Editing a minibinder against a helix-turn-helix protein

The target is a helix-turn-helix domain-containing protein, or possibly one domain of it.

Target sequence: MFRKDAGQNAPLLRHKTKGKSRIMNQNQAKEYYEKLFVNYPDVLSVEEATTLLGFKSQTAIIRRIHQHRIRCLKVGRSFMIPKEYLIDYLLDS

Starting minibinder, 85 residues: MSIDEMIEDLLMLIDIMKVLMKRLKELEKESRKAKKLPKKERRKAEKAIRKETKRIRRQLRKIEKIFGKLVMELVKEMRKELAKQ

Structure prediction before any mutation:
């Protein structure tokens, strides 16, 4: 979902797809990722999030968590990561 | 931890609880649909449903404990802030 600035029309972001450019809002891009990741649970472990994002190691996810680029809930020494927050991360990338 | 940070964490906990409760409702529907499957497919589906349900309940128990502790910390910090005023 795009955030509207006060007194302005909502901006449109172009979503880049393989060799094809078209105007797509954030809600359409989010729905695309939700379908792409339908087989992942709604709340992921670090291991599952690593696989979803295609990283080679959990260190990459943990670094992004510490950098506040990925929102998540820390539970003891582990993390619960909503799939929606991973999709938000991808949309901001 | 600041009051604003505690509020943001509580809102995140509520969001996660809502997502997990919705998934539990979906799993209940899947369980009813699975009863119509042939025996072998039914056993596989029911095993997967039980596994995911157990996982979600474990996650919810952890969230419940964190939520309660954080609410108590928030109230304590709010009382301190009001006492300054």
């Amino acid at each position: 979902m795009f955030r509207k600035d006060a007194g302005q029309n909502a901006p449109l972001l172009r979503h880049k797809t393989k060799g094809k450019s078209r105007i797509m809002n954030q809600n359409q891009a989010k729905e695309y990722y939700e379908k792409l990741f339908v087989n992942y649970p709604d709340v992921l472990s670090v291991e599952e999030a690593t696989t979803l994002l295609g990283f080679k190691s959990q260190t990459a996810i943990i670094r992004r968590i510490h950098q506040h680029r990925i929102r998540c809930l820390k539970v003891g020494r582990s993390f619960m990561i909503p799939k929606e927050y991973l999709i938000d991360y991808l949309l901001d990338s | 931890m600041s009051i604003d940070e505690m509020i943001e964490d509580l809102l995140m906990l509520i969001d996660i609880m809502k997502v997990l409760m919705k998934r539990l409702k979906e799993l209940e529907k899947e369980s009813r649909k699975a009863k119509k499957l042939p025996k072998k497919e039914r056993r596989k589906a029911e095993k997967a449903i039980r596994k995911e349900t157990k996982r979600i309940r474990r996650q919810l128990r952890k969230i419940e404990k964190i939520f309660g502790k954080l609410v108590m910390e928030l109230v304590k910090e709010m009382r301190k802030e009001l006492a300054k005023q």

The site on the target combines a hydrophobic surface, including loop residues V43 and P82, strand residues L73, V75 and M80, and helical Y85, with the acidic side chains of D42 and E48. The binder lays two helices against it. All structures and binding effects here, however plausible, are computed rather than measured.

Each candidate is made from the parent sequence, meaning the best design so far, and compared with it. Residues belong to the binder unless marked as the target's.

1. The binder with V19F and L20F is a weaker predicted hit than the parent sequence. On helix 1, V19 rests against target D42 and L20 against target V43, but with two phenylalanines the binder has no reliable placement. The rings may crowd this target loop, though neither can be blamed alone. Both edits are dropped.

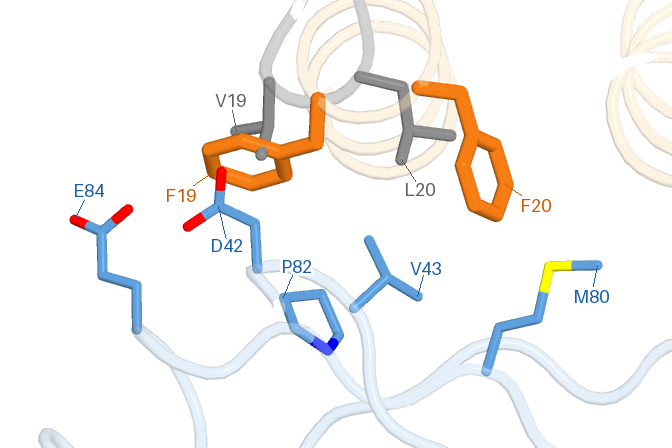
V19F and L20F near target D42, V43 and P82, with old side chains gray, new ones orange and target residues blue. Here and below, any dashes link polar atoms that lie close in one sampled model; the text goes by what most predictions agree on, which may be fewer bonds.

2. Relative to the parent sequence, M12A is predicted to bind far worse. M12, on helix 1, spans target C72, L73 and Y85, and the alanine candidate gives no dependable complex. A methyl group probably cannot fill the space that the long, flexible methionine occupies. M12 stays.

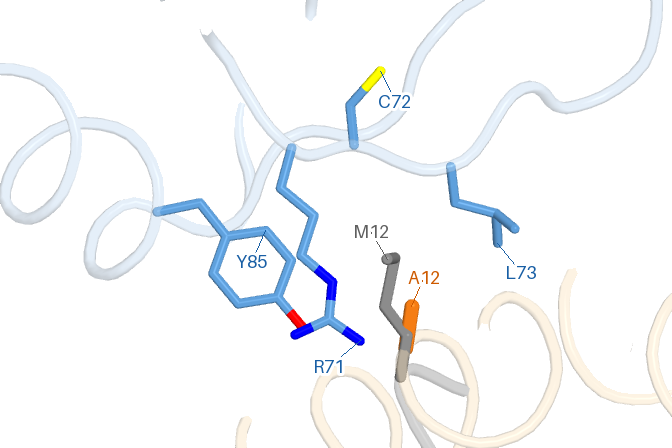
M12A beside target R71, C72, L73 and Y85.

3. With I66A, computed binding comes out much stronger than for the parent sequence. On helix 2, I66 leans on target V75, which alanine only grazes. K62 also leaves target V75, while D9 gains contact with target L73 and I16 with target V43. Replacing a beta-branched side chain with helix-friendly alanine may let the binder seat itself better. This candidate becomes the parent sequence.

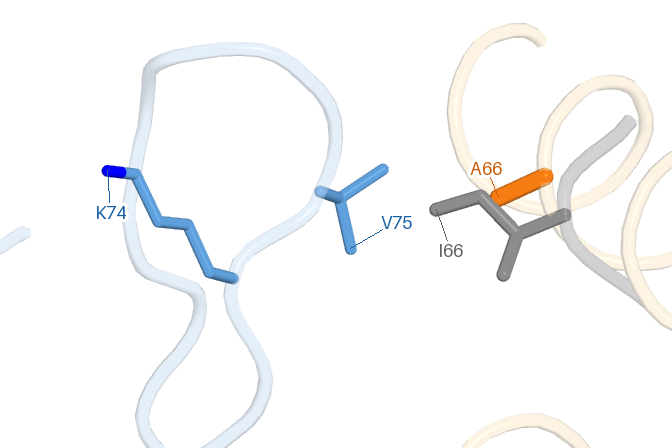
I66A beside target K74 and V75.

4. In silico, Q59Y should lower affinity for the target. Q59, on helix 2, touches target M80 and hydrogen-bonds to the backbone of target V43. Tyrosine lies against both but loses the bond. New contacts elsewhere, including a hydrogen bond from K62 to target S78, apparently do not compensate, so Q59 stays.

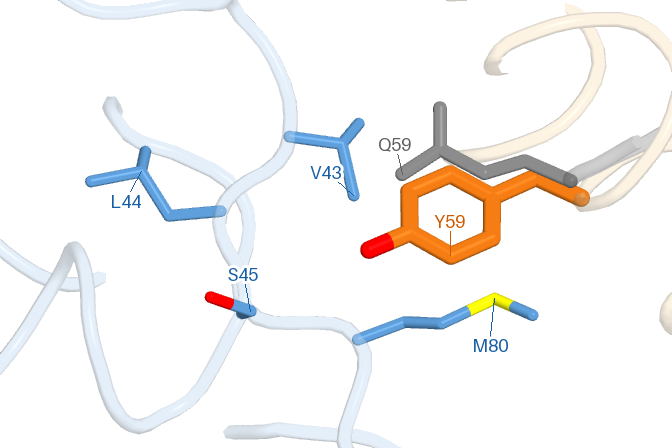
Q59Y among target V43, L44, S45 and M80.

5. The modelled complex bearing D15A is likely about as tight as that of the parent sequence. D15, on helix 1, only brushes target Y85, and alanine makes no lasting contact, so there seems little to lose. I16 picks up target M80 without evident benefit. The parent sequence is unchanged.

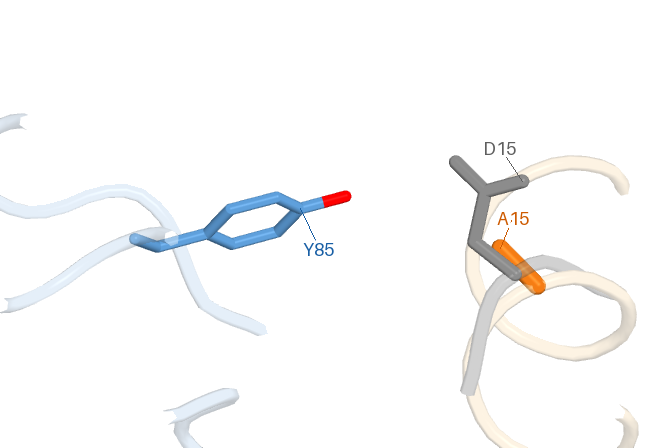
D15A beside target Y85.

6. The binder with V19Y is a much weaker predicted hit than the parent sequence. Valine sits against target D42, whereas the tyrosine candidate cannot be placed with confidence. A large aromatic ring probably fits poorly against this loop, and the edit is discarded.

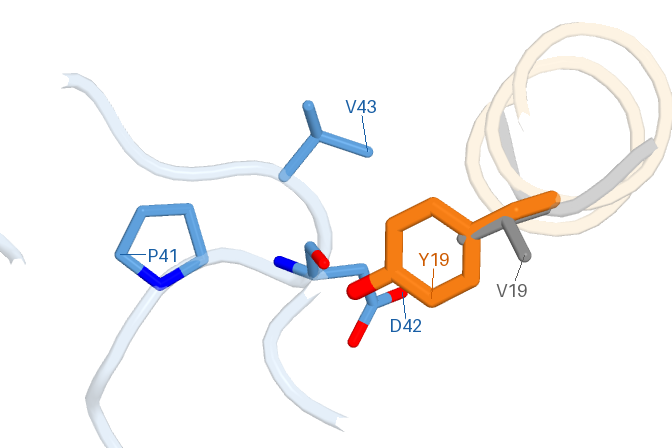
V19Y laid onto the parent's pose, near target P41, D42 and V43.

7. Relative to the parent sequence, R55Y with K62R is expected to bind far worse. On helix 2, R55 contacts target P41, hydrogen-bonds to the backbone of target V43 and forms a salt bridge with target E48, while K62 lies on target M80. No trustworthy arrangement emerges after the edits. Losing the arginine's network is a plausible cause, but the two effects cannot be separated. Neither edit is kept.

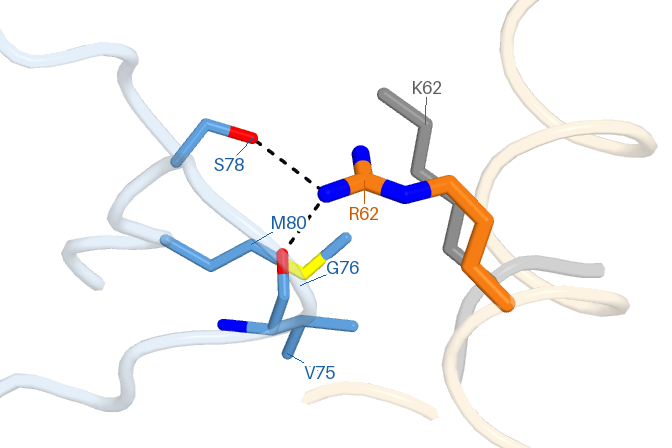
K62R near target V75, S78 and M80.

8. With K62Y, predicted binding comes out much weaker than for the parent sequence. Tyrosine keeps the lysine's contact with target M80 and adds target V75, so the contacts do not explain the loss. Lysine's charge or flexibility may matter, and K62 stays.

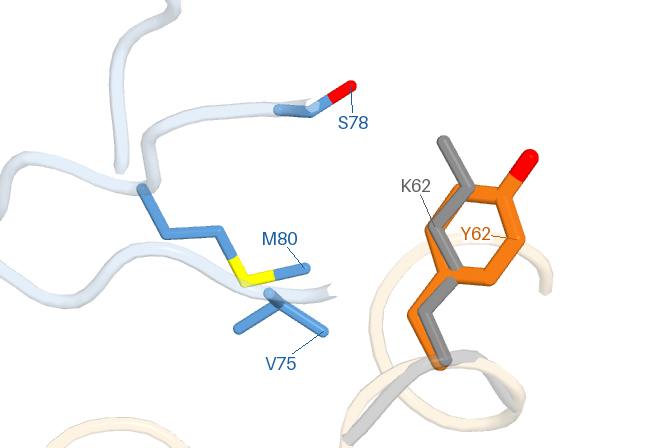
K62Y beside target V75, S78 and M80.

9. In silico, S31V with R55K should sharply lower affinity. Position 31, on helix 1, has no stable target contact either way. K55 keeps the positive charge but scarcely reaches target E48, and both positions 55 and 59 lose their hydrogen bonds to the backbone of target V43. This suggests that arginine's length and guanidinium group matter beyond charge, although S31V may contribute. Both edits are dropped.

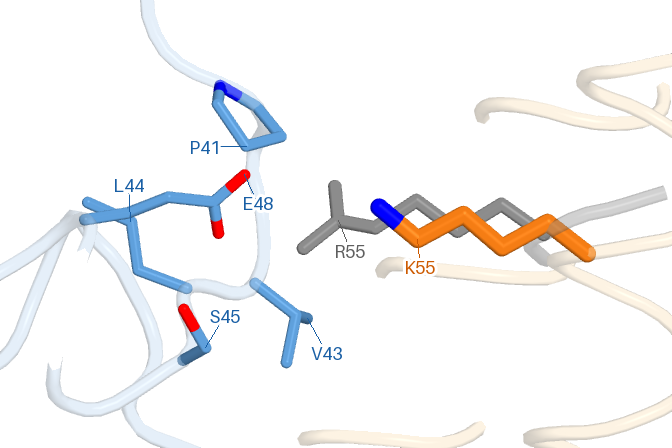
R55K near target P41, V43 and E48.

10. The modelled complex bearing V19I is likely tighter than that of the parent sequence. Where valine meets target D42, isoleucine meets target P82, and I16 shifts from target L73 to target M80. One extra carbon may bring the hydrophobic proline ring within reach without the bulk of an aromatic side chain. V19I is carried forward.

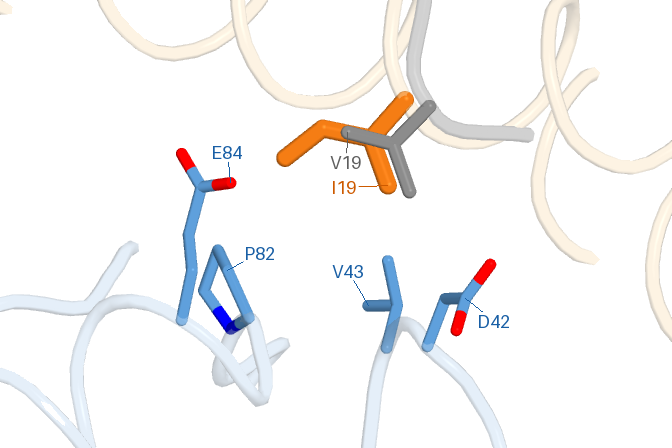
V19I among target D42, V43, P82 and E84.

11. The binder with D9L and A66Y is predicted to be a hit comparable to the parent sequence. On helix 1, L9 has less contact with target L73 than D9 does. Meanwhile Y66 settles on target V75, I16 regains target L73, and K62 hydrogen-bonds to target S78. Gains and losses may cancel, or position 66 may simply tolerate bulk of this shape. Neither edit is adopted.

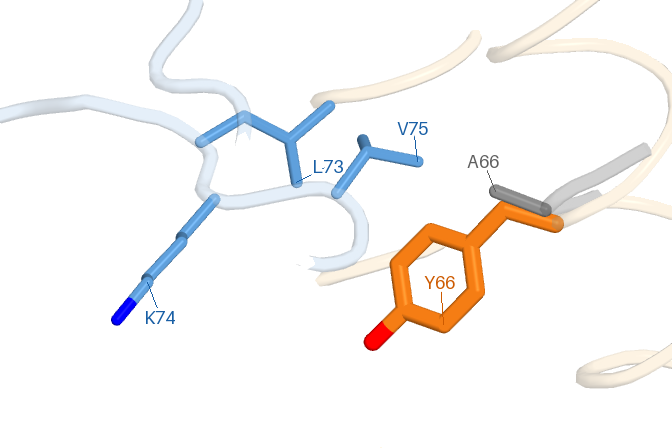
A66Y beside target L73, K74 and V75.

12. Relative to the parent sequence, L13M with D15A is predicted to bind better. M13, on helix 1, keeps the leucine's contact with target L73, and I16 moves from target M80 back to target L73. A15 gives up a hydrogen bond that D15 makes to target Y85 in this parent. Since D15A alone is neutral in candidate 5, the flexible methionine may supply the gain, though that comparison uses an earlier parent. Both edits are carried forward.

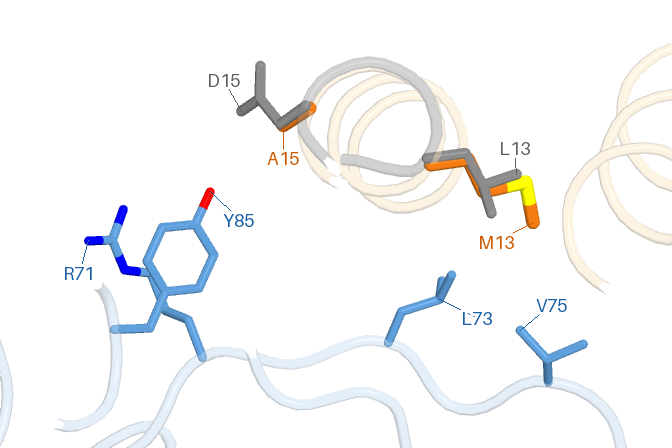
L13M and D15A near target R71, L73, V75 and Y85.

13. With M13Y and I19N, computed binding comes out far weaker than for the parent sequence. In the parent, M13 touches target L73, and I19 now reaches both target D42 and P82. The candidate's placement is uncertain. A rigid ring at 13 or a polar amide at 19 could each spoil hydrophobic packing, and neither is kept.

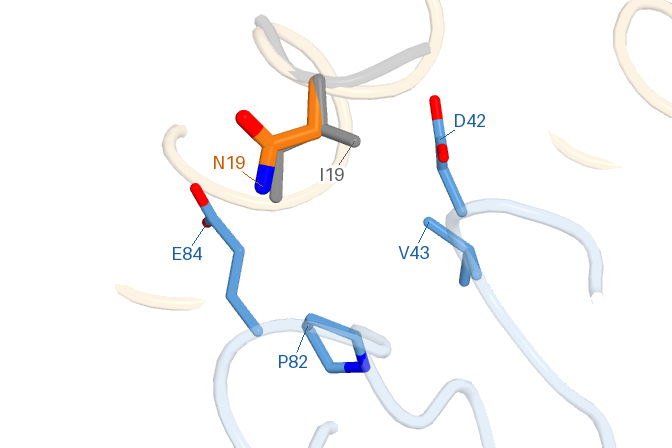
I19N laid onto the parent's pose, near target D42, V43 and P82.

14. In silico, I19F should greatly lower affinity. Phenylalanine stays against target D42 but trades target P82 for target V43. R55 loses its contact with target P41 and its hydrogen bond to the backbone of target V43. The ring appears to disturb the arginine's hold on the loop, outweighing gains such as a salt bridge from K22 to target D42. I19 stays.

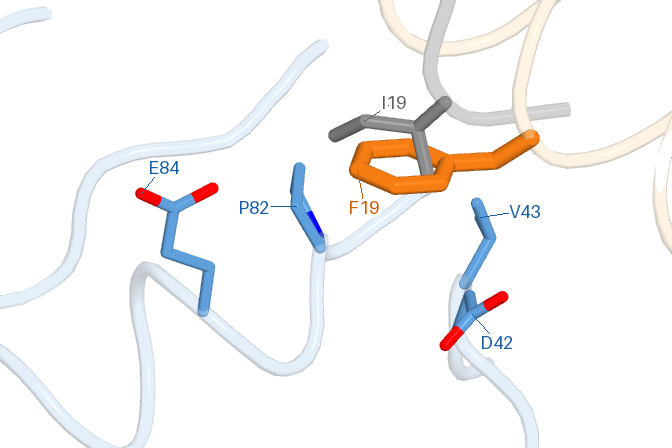
I19F among target D42, V43, P82 and E84.

15. The modelled complex bearing I16F and R55H is likely much looser than that of the parent sequence. I16, on helix 1, nestles among target V43, L73 and P82, where a ring may not fit. Histidine, shorter than arginine and mostly neutral, is unlikely to preserve the salt bridge to target E48. With no reliable structure, either explanation remains open. Both edits are discarded.

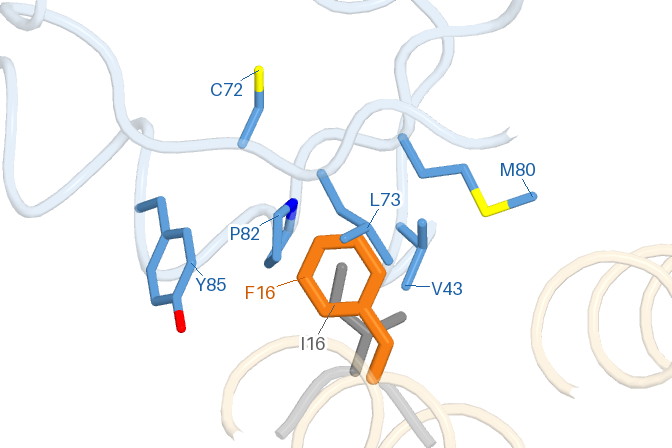
I16F among target V43, L73, M80 and P82.

16. The binder with R23N is a weaker predicted hit than the parent sequence. R23, on helix 1, hardly meets target D42, while asparagine sits against it and forms a hydrogen bond. However, I19 loses target P82, and Q59 loses its bond to the backbone of target V43. Those losses, or the removal of positive charge near an acidic residue, may cost more than the new bond returns. R23 stays.

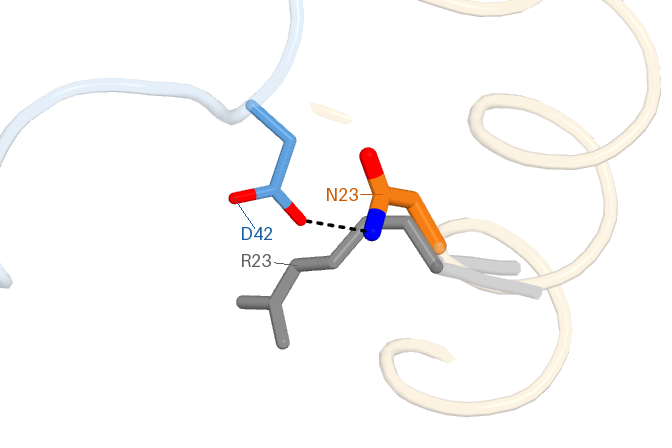
R23N beside target D42.

17. Relative to the parent sequence, I16F with R55F is expected to bind far worse. The binder adopts a different pose, with F16 on target Y33 and L90, and F55 on target A29 and Y32. Phenylalanine cannot make the arginine's polar bonds, and the move suggests that the pair no longer suits the original site. Neither edit is kept.

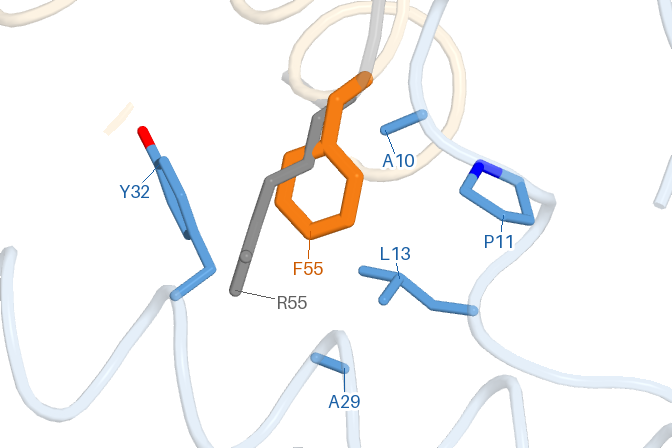
R55F with the parent binder laid onto the new pose, near target A29 and Y32.

18. With L20M, predicted binding comes out weaker than for the parent sequence. Methionine still touches target V43, but I19 parts from target P82 and Q59 loses its hydrogen bond to the target backbone. Leucine's compact, branched shape may help hold both helices in position, so L20 stays.

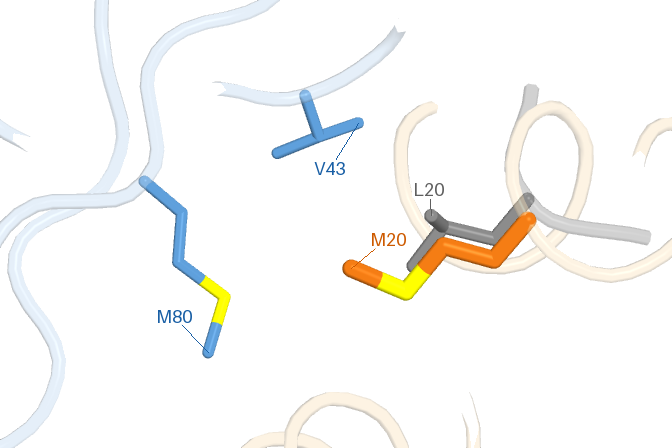
L20M beside target V43 and M80.

19. In silico, D9E with I63V should leave affinity about the same. E9 contacts target L73 just as D9 does. On helix 2, V63 keeps the isoleucine's contact with target M80 and adds target L73, while I16 gains target M80. These conservative edits seem tolerated together, but are not adopted.

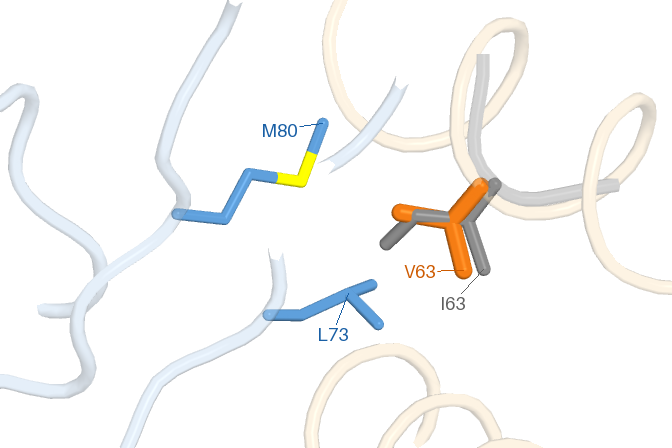
I63V beside target L73 and M80.

The best design overall is candidate 12, which carries L13M, D15A, V19I and I66A and is predicted to bind far better than the starting design.

Final sequence: MSIDEMIEDLLMMIAIMKILMKRLKELEKESRKAKKLPKKERRKAEKAIRKETKRIRRQLRKIEKAFGKLVMELVKEMRKELAKQ

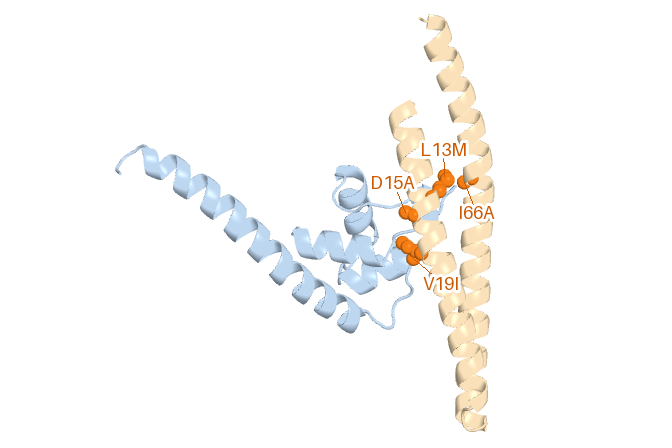
The final complex, with the target pale blue, the binder pale orange and side chains that differ from the start as orange spheres.

On helix 1, the predictions favor non-aromatic hydrophobic side chains: M12 across target R71, C72, L73 and Y85, M13 on target L73, I16 among target V43, L73 and P82, I19 against target D42 and P82, and L20 on target V43. On helix 2, they favor R55 and Q59 hydrogen-bonded to the backbone of target V43, with the arginine also paired to target E48. K62 and I63 cover target M80, and alanine is strongly preferred to isoleucine at 66.

The predictions disfavor aromatic rings at 19, 59 and 62, alanine at 12 and methionine at 20. Every candidate that replaces I16 or R55 also fares far worse, though each carries a second edit. Above all, they favor preserving the hydrogen bonds to the target's V43 backbone over adding contacts elsewhere.